Designing a minibinder against an RNA polymerase sigma factor 70 region 4 type 2 domain-containing protein from the Patescibacteria group

Target sequence: MTNLDKAISILPEHYRKVLELRFDKKFTIHETAEYMNLEMVAVRNLQYRALKELNQVLAELHRANAISKKYS

Starting binder sequence: MKKKITLEDFEKAKEELLEVAKILGKSPDRAEAKAEFQKAMFEFSEVFDELIDQAIEAGLGNSPELMQVMASYLEAGDQANYYFYEANQ

A model of the two together, with the target as the first chain:
Amino acid sequence: MTNLDKAISILPEHYRKVLELRFDKKFTIHETAEYMNLEMVAVRNLQYRALKELNQVLAELHRANAISKKYS
Amino acid sequence: MKKKITLEDFEKAKEELLEVAKILGKSPDRAEAKAEFQKAMFEFSEVFDELIDQAIEAGLGNSPELMQVMASYLEAGDQANYYFYEANQ
């Protein structure tokens, strides 16, 4: 299991949903917009915020791993 | 037939966005500049989205290279926002 999979799984629901549709379901932005009943611009804004949160979570996971290695 | 987006295309789009953000950040007509800035951000995001689509189609959805592109996309967005909204305050 990758850090990416872990990080997506713990995001708030709306962020997790858009990333799952894009990465797991391989939906384009257009297909995601149709599925979520949102405008494409709204999906892109949501994706941008989701990616920012994802990047923050990835950074936290990397810090937690470094701490764990120090004390294991 | 579908045109492939390269990493070079992404880097060019990023450089263009940042230059446009700097120019528009100095524009006195803030409403017009904001509309143009949002359009530039949208167009840059289209390039990023196509590159992501290509990577996912190729089975590279969790590759280190894609993670670097995602990080670069986020950094570019933050930098562009800084140039447009904050650098000239």

All structures and effects on binding described here are predicted by computation, and none has been measured.

Trial 1. The starting design, our running best, receives Leu66Phe/Met70Val in its third helix. Binder Leu66 grazes target Phe23, while Met70 rests on target Leu51 and Leu54. The pair is predicted to be binding-neutral and is not kept. Phe66 packs against Phe23, but the shorter Val70 reaches only Leu51, and binder Tyr73 loses its contact with that leucine. One hydrophobic contact may simply be paying for the loss of others.

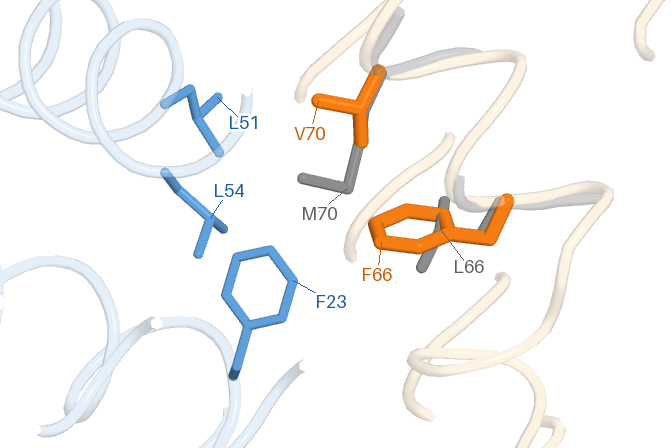
Met70Val and Leu66Phe with target Phe23, Leu51 and Leu54; in close-ups, old side chains are gray, new ones orange and target residues blue. Here and below, any dashes link polar atoms that lie close in one sampled model; some don't hold up in repeat predictions, and the text doesn't count them.

Trial 2. The mutations are Ile56Val/Leu66Lys. Ile56, in the binder's second helix, lies against target Phe23 and Lys26, and Leu66 skims the same phenylalanine. In terms of predicted binding, the pair makes the binder inferior to the running best. No reliable pose emerges. Shortening one side chain and charging another could both leave Phe23 poorly covered, though we cannot separate their effects.

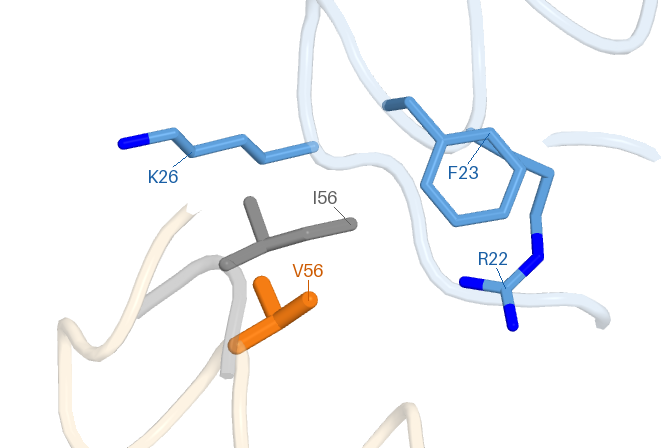
Ile56Val with target Arg22, Phe23 and Lys26.

Trial 3. Phe48Tyr/Asp53Tyr places two tyrosines on the second helix. Binder Phe48 contacts target Leu51, and Asp53 forms a salt bridge with target Arg22. This sequence is predicted to bind more loosely, and its placement on the target is uncertain. Tyrosine at 53 cannot supply the negative charge, while tyrosine at 48 adds a hydroxyl to a nonpolar contact. Either could be costly.

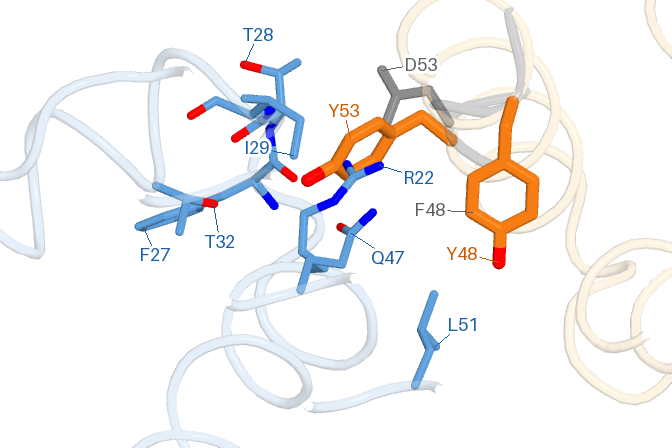
Asp53Tyr and Phe48Tyr, laid onto the earlier design's pose, with target residues including Arg22, Gln47 and Leu51.

Trial 4. Leu74Val changes a third-helix residue that touches four target side chains: Tyr48, Leu51, Lys52 and Asn55. The prediction places it above the running best, and Val74 is carried forward. Valine retains only the contacts with Leu51 and Lys52, so the gain does not come from touching more residues. Perhaps a compact side chain lets the two helices settle together more comfortably.

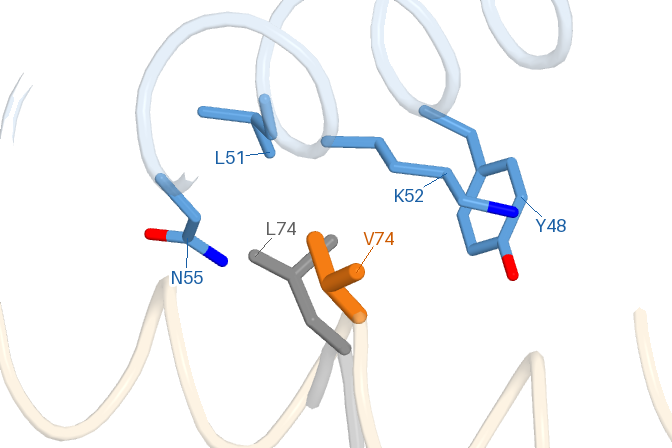
Leu74Val with target Tyr48, Leu51, Lys52 and Asn55.

Trial 5. Next comes Asp49Tyr/Ile52Phe, in the second helix. Binder Asp49 makes salt bridges with target Arg22 and Arg44, hydrogen bonds to Gln47 and lies against Ile29, while binder Ile52 contacts target Phe23. The pair is a predicted loss for binding, with no dependable pose. Replacing a carboxylate between two arginines with a bulky neutral ring is a plausible cause, but Phe52 may contribute.

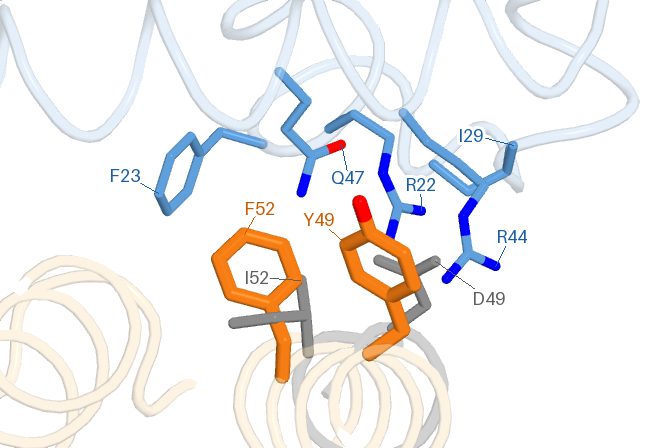
Asp49Tyr and Ile52Phe with target Arg22, Phe23, Ile29, Arg44 and Gln47.

Trial 6. Asp49Glu/Leu66Phe lengthens the acid that bridges the two target arginines and enlarges the residue at the edge of target Phe23. The modelled binder is inferior to the running best, and it cannot be placed with confidence. Glutamate preserves the charge but carries it one carbon farther out, which may spoil the geometry. Phe66 appeared in a neutral pair in trial 1, so suspicion leans toward Glu49, without proof.

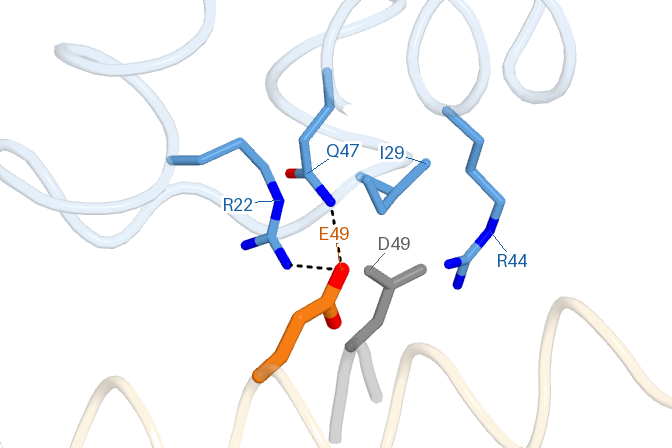
Asp49Glu with target Arg22, Ile29, Arg44 and Gln47.

Trial 7. Asp49Gln/Tyr73Phe exchanges the same bridging acid for an amide and removes the hydroxyl from binder Tyr73, which sits on target Tyr48 and Leu51. The sequence is expected to bind far more loosely. There is no trustworthy pose to inspect. Glutamine can hydrogen bond but cannot form salt bridges, which may explain the drop, although the lost hydroxyl is not tested separately.

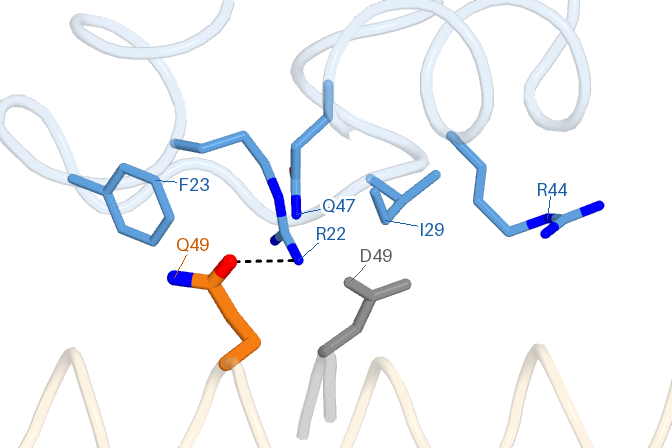
Asp49Gln with target Arg22, Phe23, Ile29, Arg44 and Gln47.

Trial 8. Asp49Ser alters only the binder residue that contacts target Arg22, Arg44, Gln47 and Ile29. Its predicted binding falls far below the running best, again without a convincing pose. Here the effect belongs to one position. Serine is small and polar, so crowding is an unlikely cause, and we infer that this arrangement needs a negative charge within reach of the arginines.

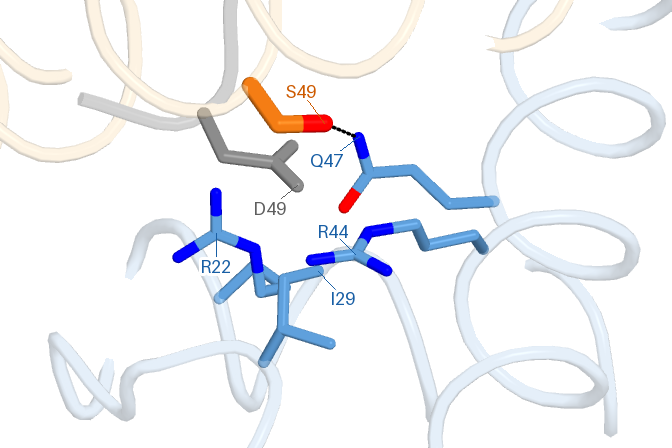
Asp49Ser with target Arg22, Ile29, Arg44 and Gln47.

Trial 9. Asn62Asp lies in the loop between the binder's second and third helices, where the asparagine brushes target Leu4. The mutation is computed to be binding-neutral, and the running best stands. Asp62 makes no consistent contact with the target. A peripheral residue probably has little to lose from a swap that changes charge but preserves size.

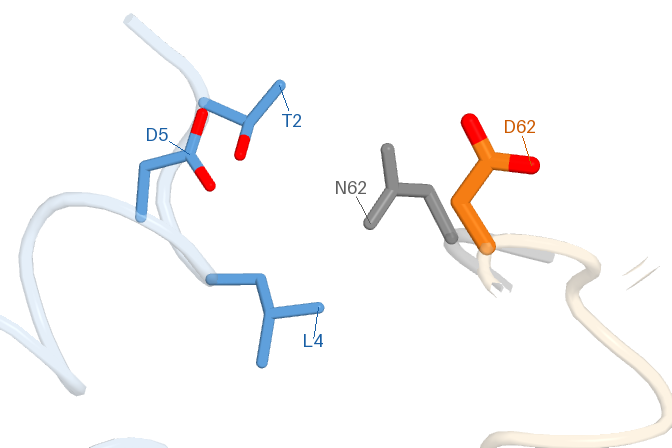
Asn62Asp with target Thr2, Leu4 and Asp5.

Trial 10. Asp49Glu/Ile52Thr combines the longer acid at the arginine site with a smaller, more polar replacement for the isoleucine on target Phe23. For predicted binding, this makes the binder inferior to the running best. Glu49 keeps target Ile29 and the salt bridge to Arg44, but loses Arg22 and Gln47. Thr52 still contacts Phe23. The incomplete network suggests that reach matters along with charge, though threonine may share the blame.

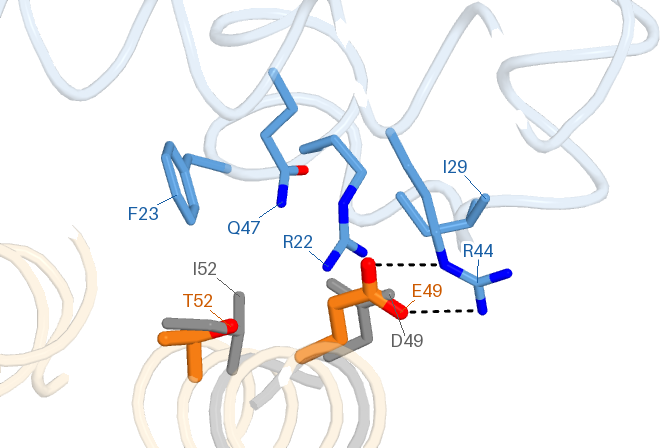
Asp49Glu and Ile52Thr with target Arg22, Phe23, Ile29, Arg44 and Gln47.

Trial 11. Ala71Val enlarges a third-helix residue that only lightly touches target Asn55. The sequence is predicted to bind more tightly, so Val71 joins Val74 in the running best. The contact with Asn55 remains marginal and does not explain the gain. The extra methyl groups might improve local packing in the binder.

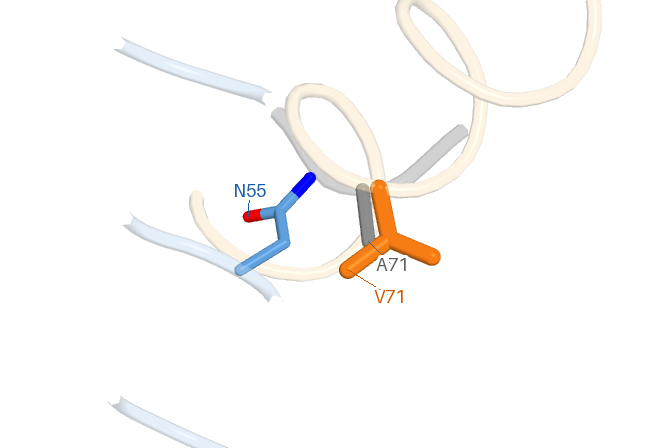
Ala71Val with target Asn55.

Trial 12. Ile56Asp puts an acid where the binder's isoleucine lies on target Phe23 and Lys26. The calculation places it far below the running best and finds no reliable pose. Although a lysine is nearby, aspartate gives up nonpolar surface, and burying its charge beside an aromatic ring would be expensive. Together with trial 2, this suggests that the site prefers a full-sized hydrophobic side chain.

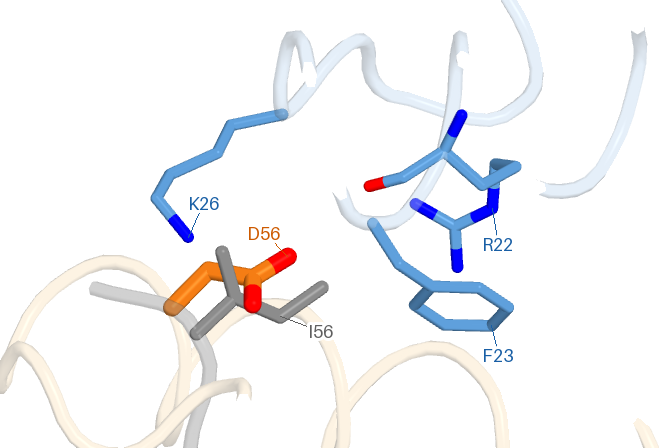
Ile56Asp with target Arg22, Phe23 and Lys26.

Trial 13. Phe48Leu/Met67Ile changes one hydrophobic residue on each contacting helix. Binder Phe48 packs against target Leu51, and Met67 against target Leu4. The pair is a predicted loss for binding. Leu48 only skims target Gln47 and Leu51, and Ile67 leaves Leu4 for a faint contact with target Leu58. Binder Asp49 gains a backbone hydrogen bond with target Arg22, apparently too little to offset the shorter reach of both replacements.

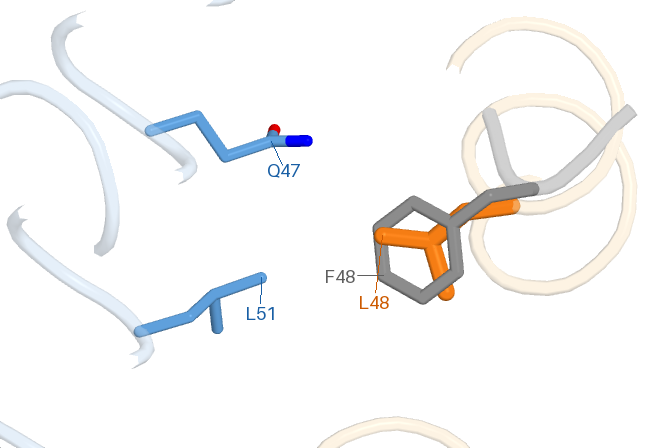
Phe48Leu with target Gln47 and Leu51.

Trial 14. Glu46Val/Asn62Phe replaces two marginal polar contacts. Binder Glu46, in the second helix, grazes target Arg44, and loop residue Asn62 grazes target Thr2 and Leu4. The resulting binder is expected to be inferior to the running best. Phe62 packs against target Leu4, Ile8 and Phe23, but Val46 makes no lasting contact, and binder Met70 loses a backbone hydrogen bond with target Asn55. The new packing may be outweighed by that loss, or by removing an acid near an arginine.

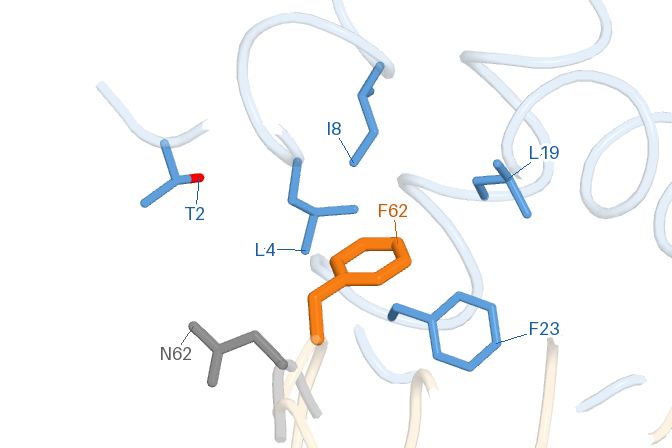
Asn62Phe with target Thr2, Leu4, Ile8, Leu19 and Phe23.

Trial 15. Asn62Asp/Gly77Val changes the loop residue beside target Thr2 and Leu4, along with a third-helix glycine that just reaches target Tyr48. The sequence is predicted to bind more tightly, and both mutations are kept. Asp62 rests on Leu4, and binder Val77 and Val74 both pack against Tyr48, although binder Asp78 loses a backbone hydrogen bond with it. Since Asn62Asp alone was neutral on an earlier design, the likelier contributor is Val77, which offers the ring a nonpolar surface that glycine lacks.

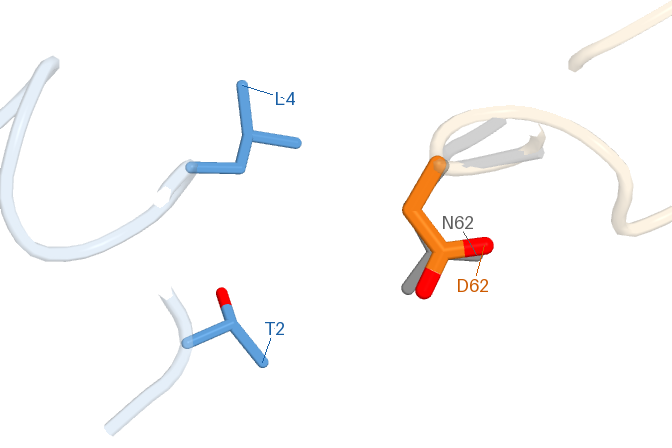
Asn62Asp with target Thr2 and Leu4.

Trial 16. Phe42Gly/Ile52Phe removes one ring from the second helix and adds another. Binder Phe42 lies on target Arg44, and Ile52 now only brushes target Arg22. The prediction places the pair far above the running best, and both are carried forward. Neither new residue touches the target consistently, so their contacts do not explain the gain. The binder appears to sit differently: Asp49 and Ile56 also lack steady contacts, while Met67 and Met70 cover target Phe23. We cannot credit either mutation alone.

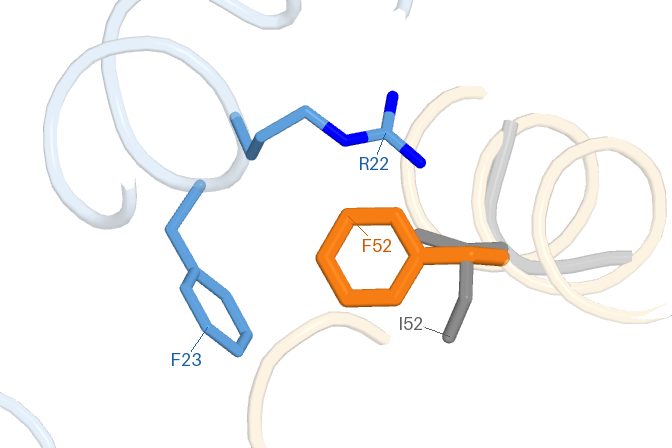
Ile52Phe with target Arg22 and Phe23.

Trial 17. Asp49Asn/Phe52Pro changes two second-helix residues that, in the running best, make no steady contact with the target. The pair is predicted to be a large loss for binding. The pose shifts, with Asn49 on target Tyr48 and Pro52 grazing target Ile29. Binder Asp53 pairs with target Arg44, Met67 meets target Lys26, and Met70 leaves target Leu51 for Arg22. Proline lacks the amide hydrogen a helix needs and may distort this one, though the lost charge could also matter.

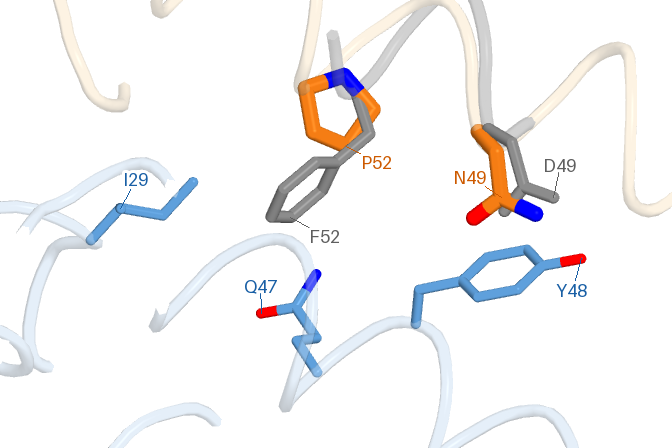
Asp49Asn and Phe52Pro with target Ile29, Gln47 and Tyr48, the old binder laid onto the new pose.

Trial 18. In Ile56Lys/Val74Ile, binder Ile56 starts without a consistent target contact, and Val74 lightly touches target Leu51 and Asn55. The modelled binder is far inferior to the running best, and its pose moves. Lys56 contacts target Leu4 and forms salt bridges with target Asp5 and Asp24, while Ile74 packs against target Lys52 and Asn55. Binder Glu46, Asp49 and Phe52 gain contacts with target Arg44, Phe23 and Leu4, respectively. However, Met70 loses both Phe23 and Leu51, suggesting that the new contacts do not replace this hydrophobic anchor.

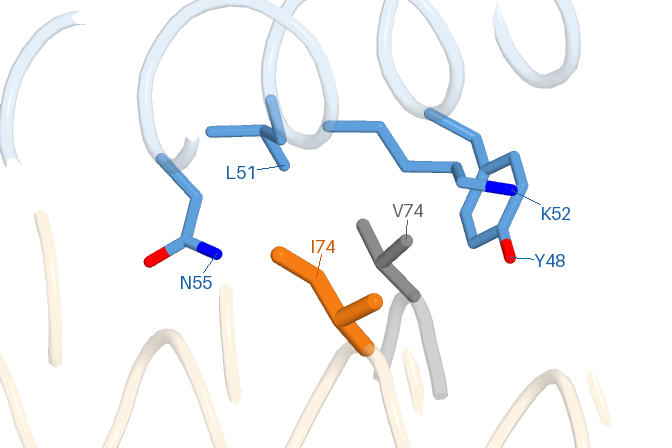
Val74Ile with target Tyr48, Leu51, Lys52 and Asn55.

The overall best is the design from trial 16, carrying Phe42Gly/Ile52Phe/Asn62Asp/Ala71Val/Leu74Val/Gly77Val. It is predicted to bind far better than the starting design, with a confidently modelled interface.

Final binder sequence: MKKKITLEDFEKAKEELLEVAKILGKSPDRAEAKAEFQKAMGEFSEVFDELFDQAIEAGLGDSPELMQVMVSYVEAVDQANYYFYEANQ

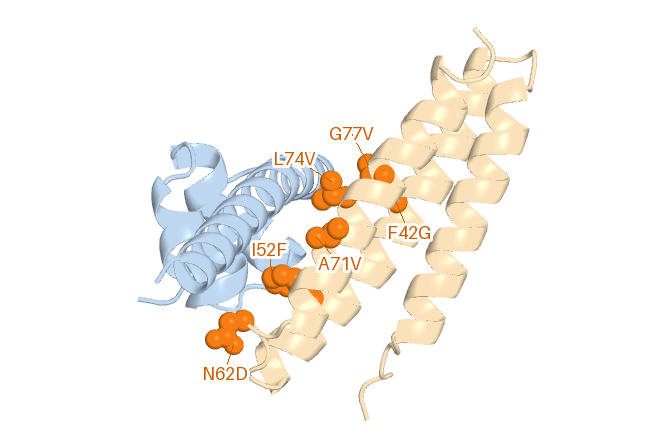
The final complex, with the target pale blue, the binder pale orange and side chains that differ from the start as orange spheres.

What does this target want from a binder? The predictions favor hydrophobic cover for target Phe23 and Leu51, both in helices. In the final design, long, flexible methionines supply it: binder Met67 on Phe23, and Met70 on both. Nearby, they favor compact nonpolar side chains, with valine beneficial on its own at binder positions 71 and 74, and probably helpful at 77. Gly42 and Phe52 are favored as a pair, for reasons that remain uncertain.

In the earlier arrangement, the predictions also favor aspartate at binder position 49, between target Arg22 and Arg44, and isoleucine at 56, against target Phe23. Neither makes steady contact in the final design, but every variant that replaces either fares worse, so both are prudent to keep. The predictions argue against a charge at 56 and, less directly, against proline at 52 or shorter side chains at 48 and 67. Above all, they discourage trading Met70's hold on Phe23 and Leu51 for new salt bridges elsewhere.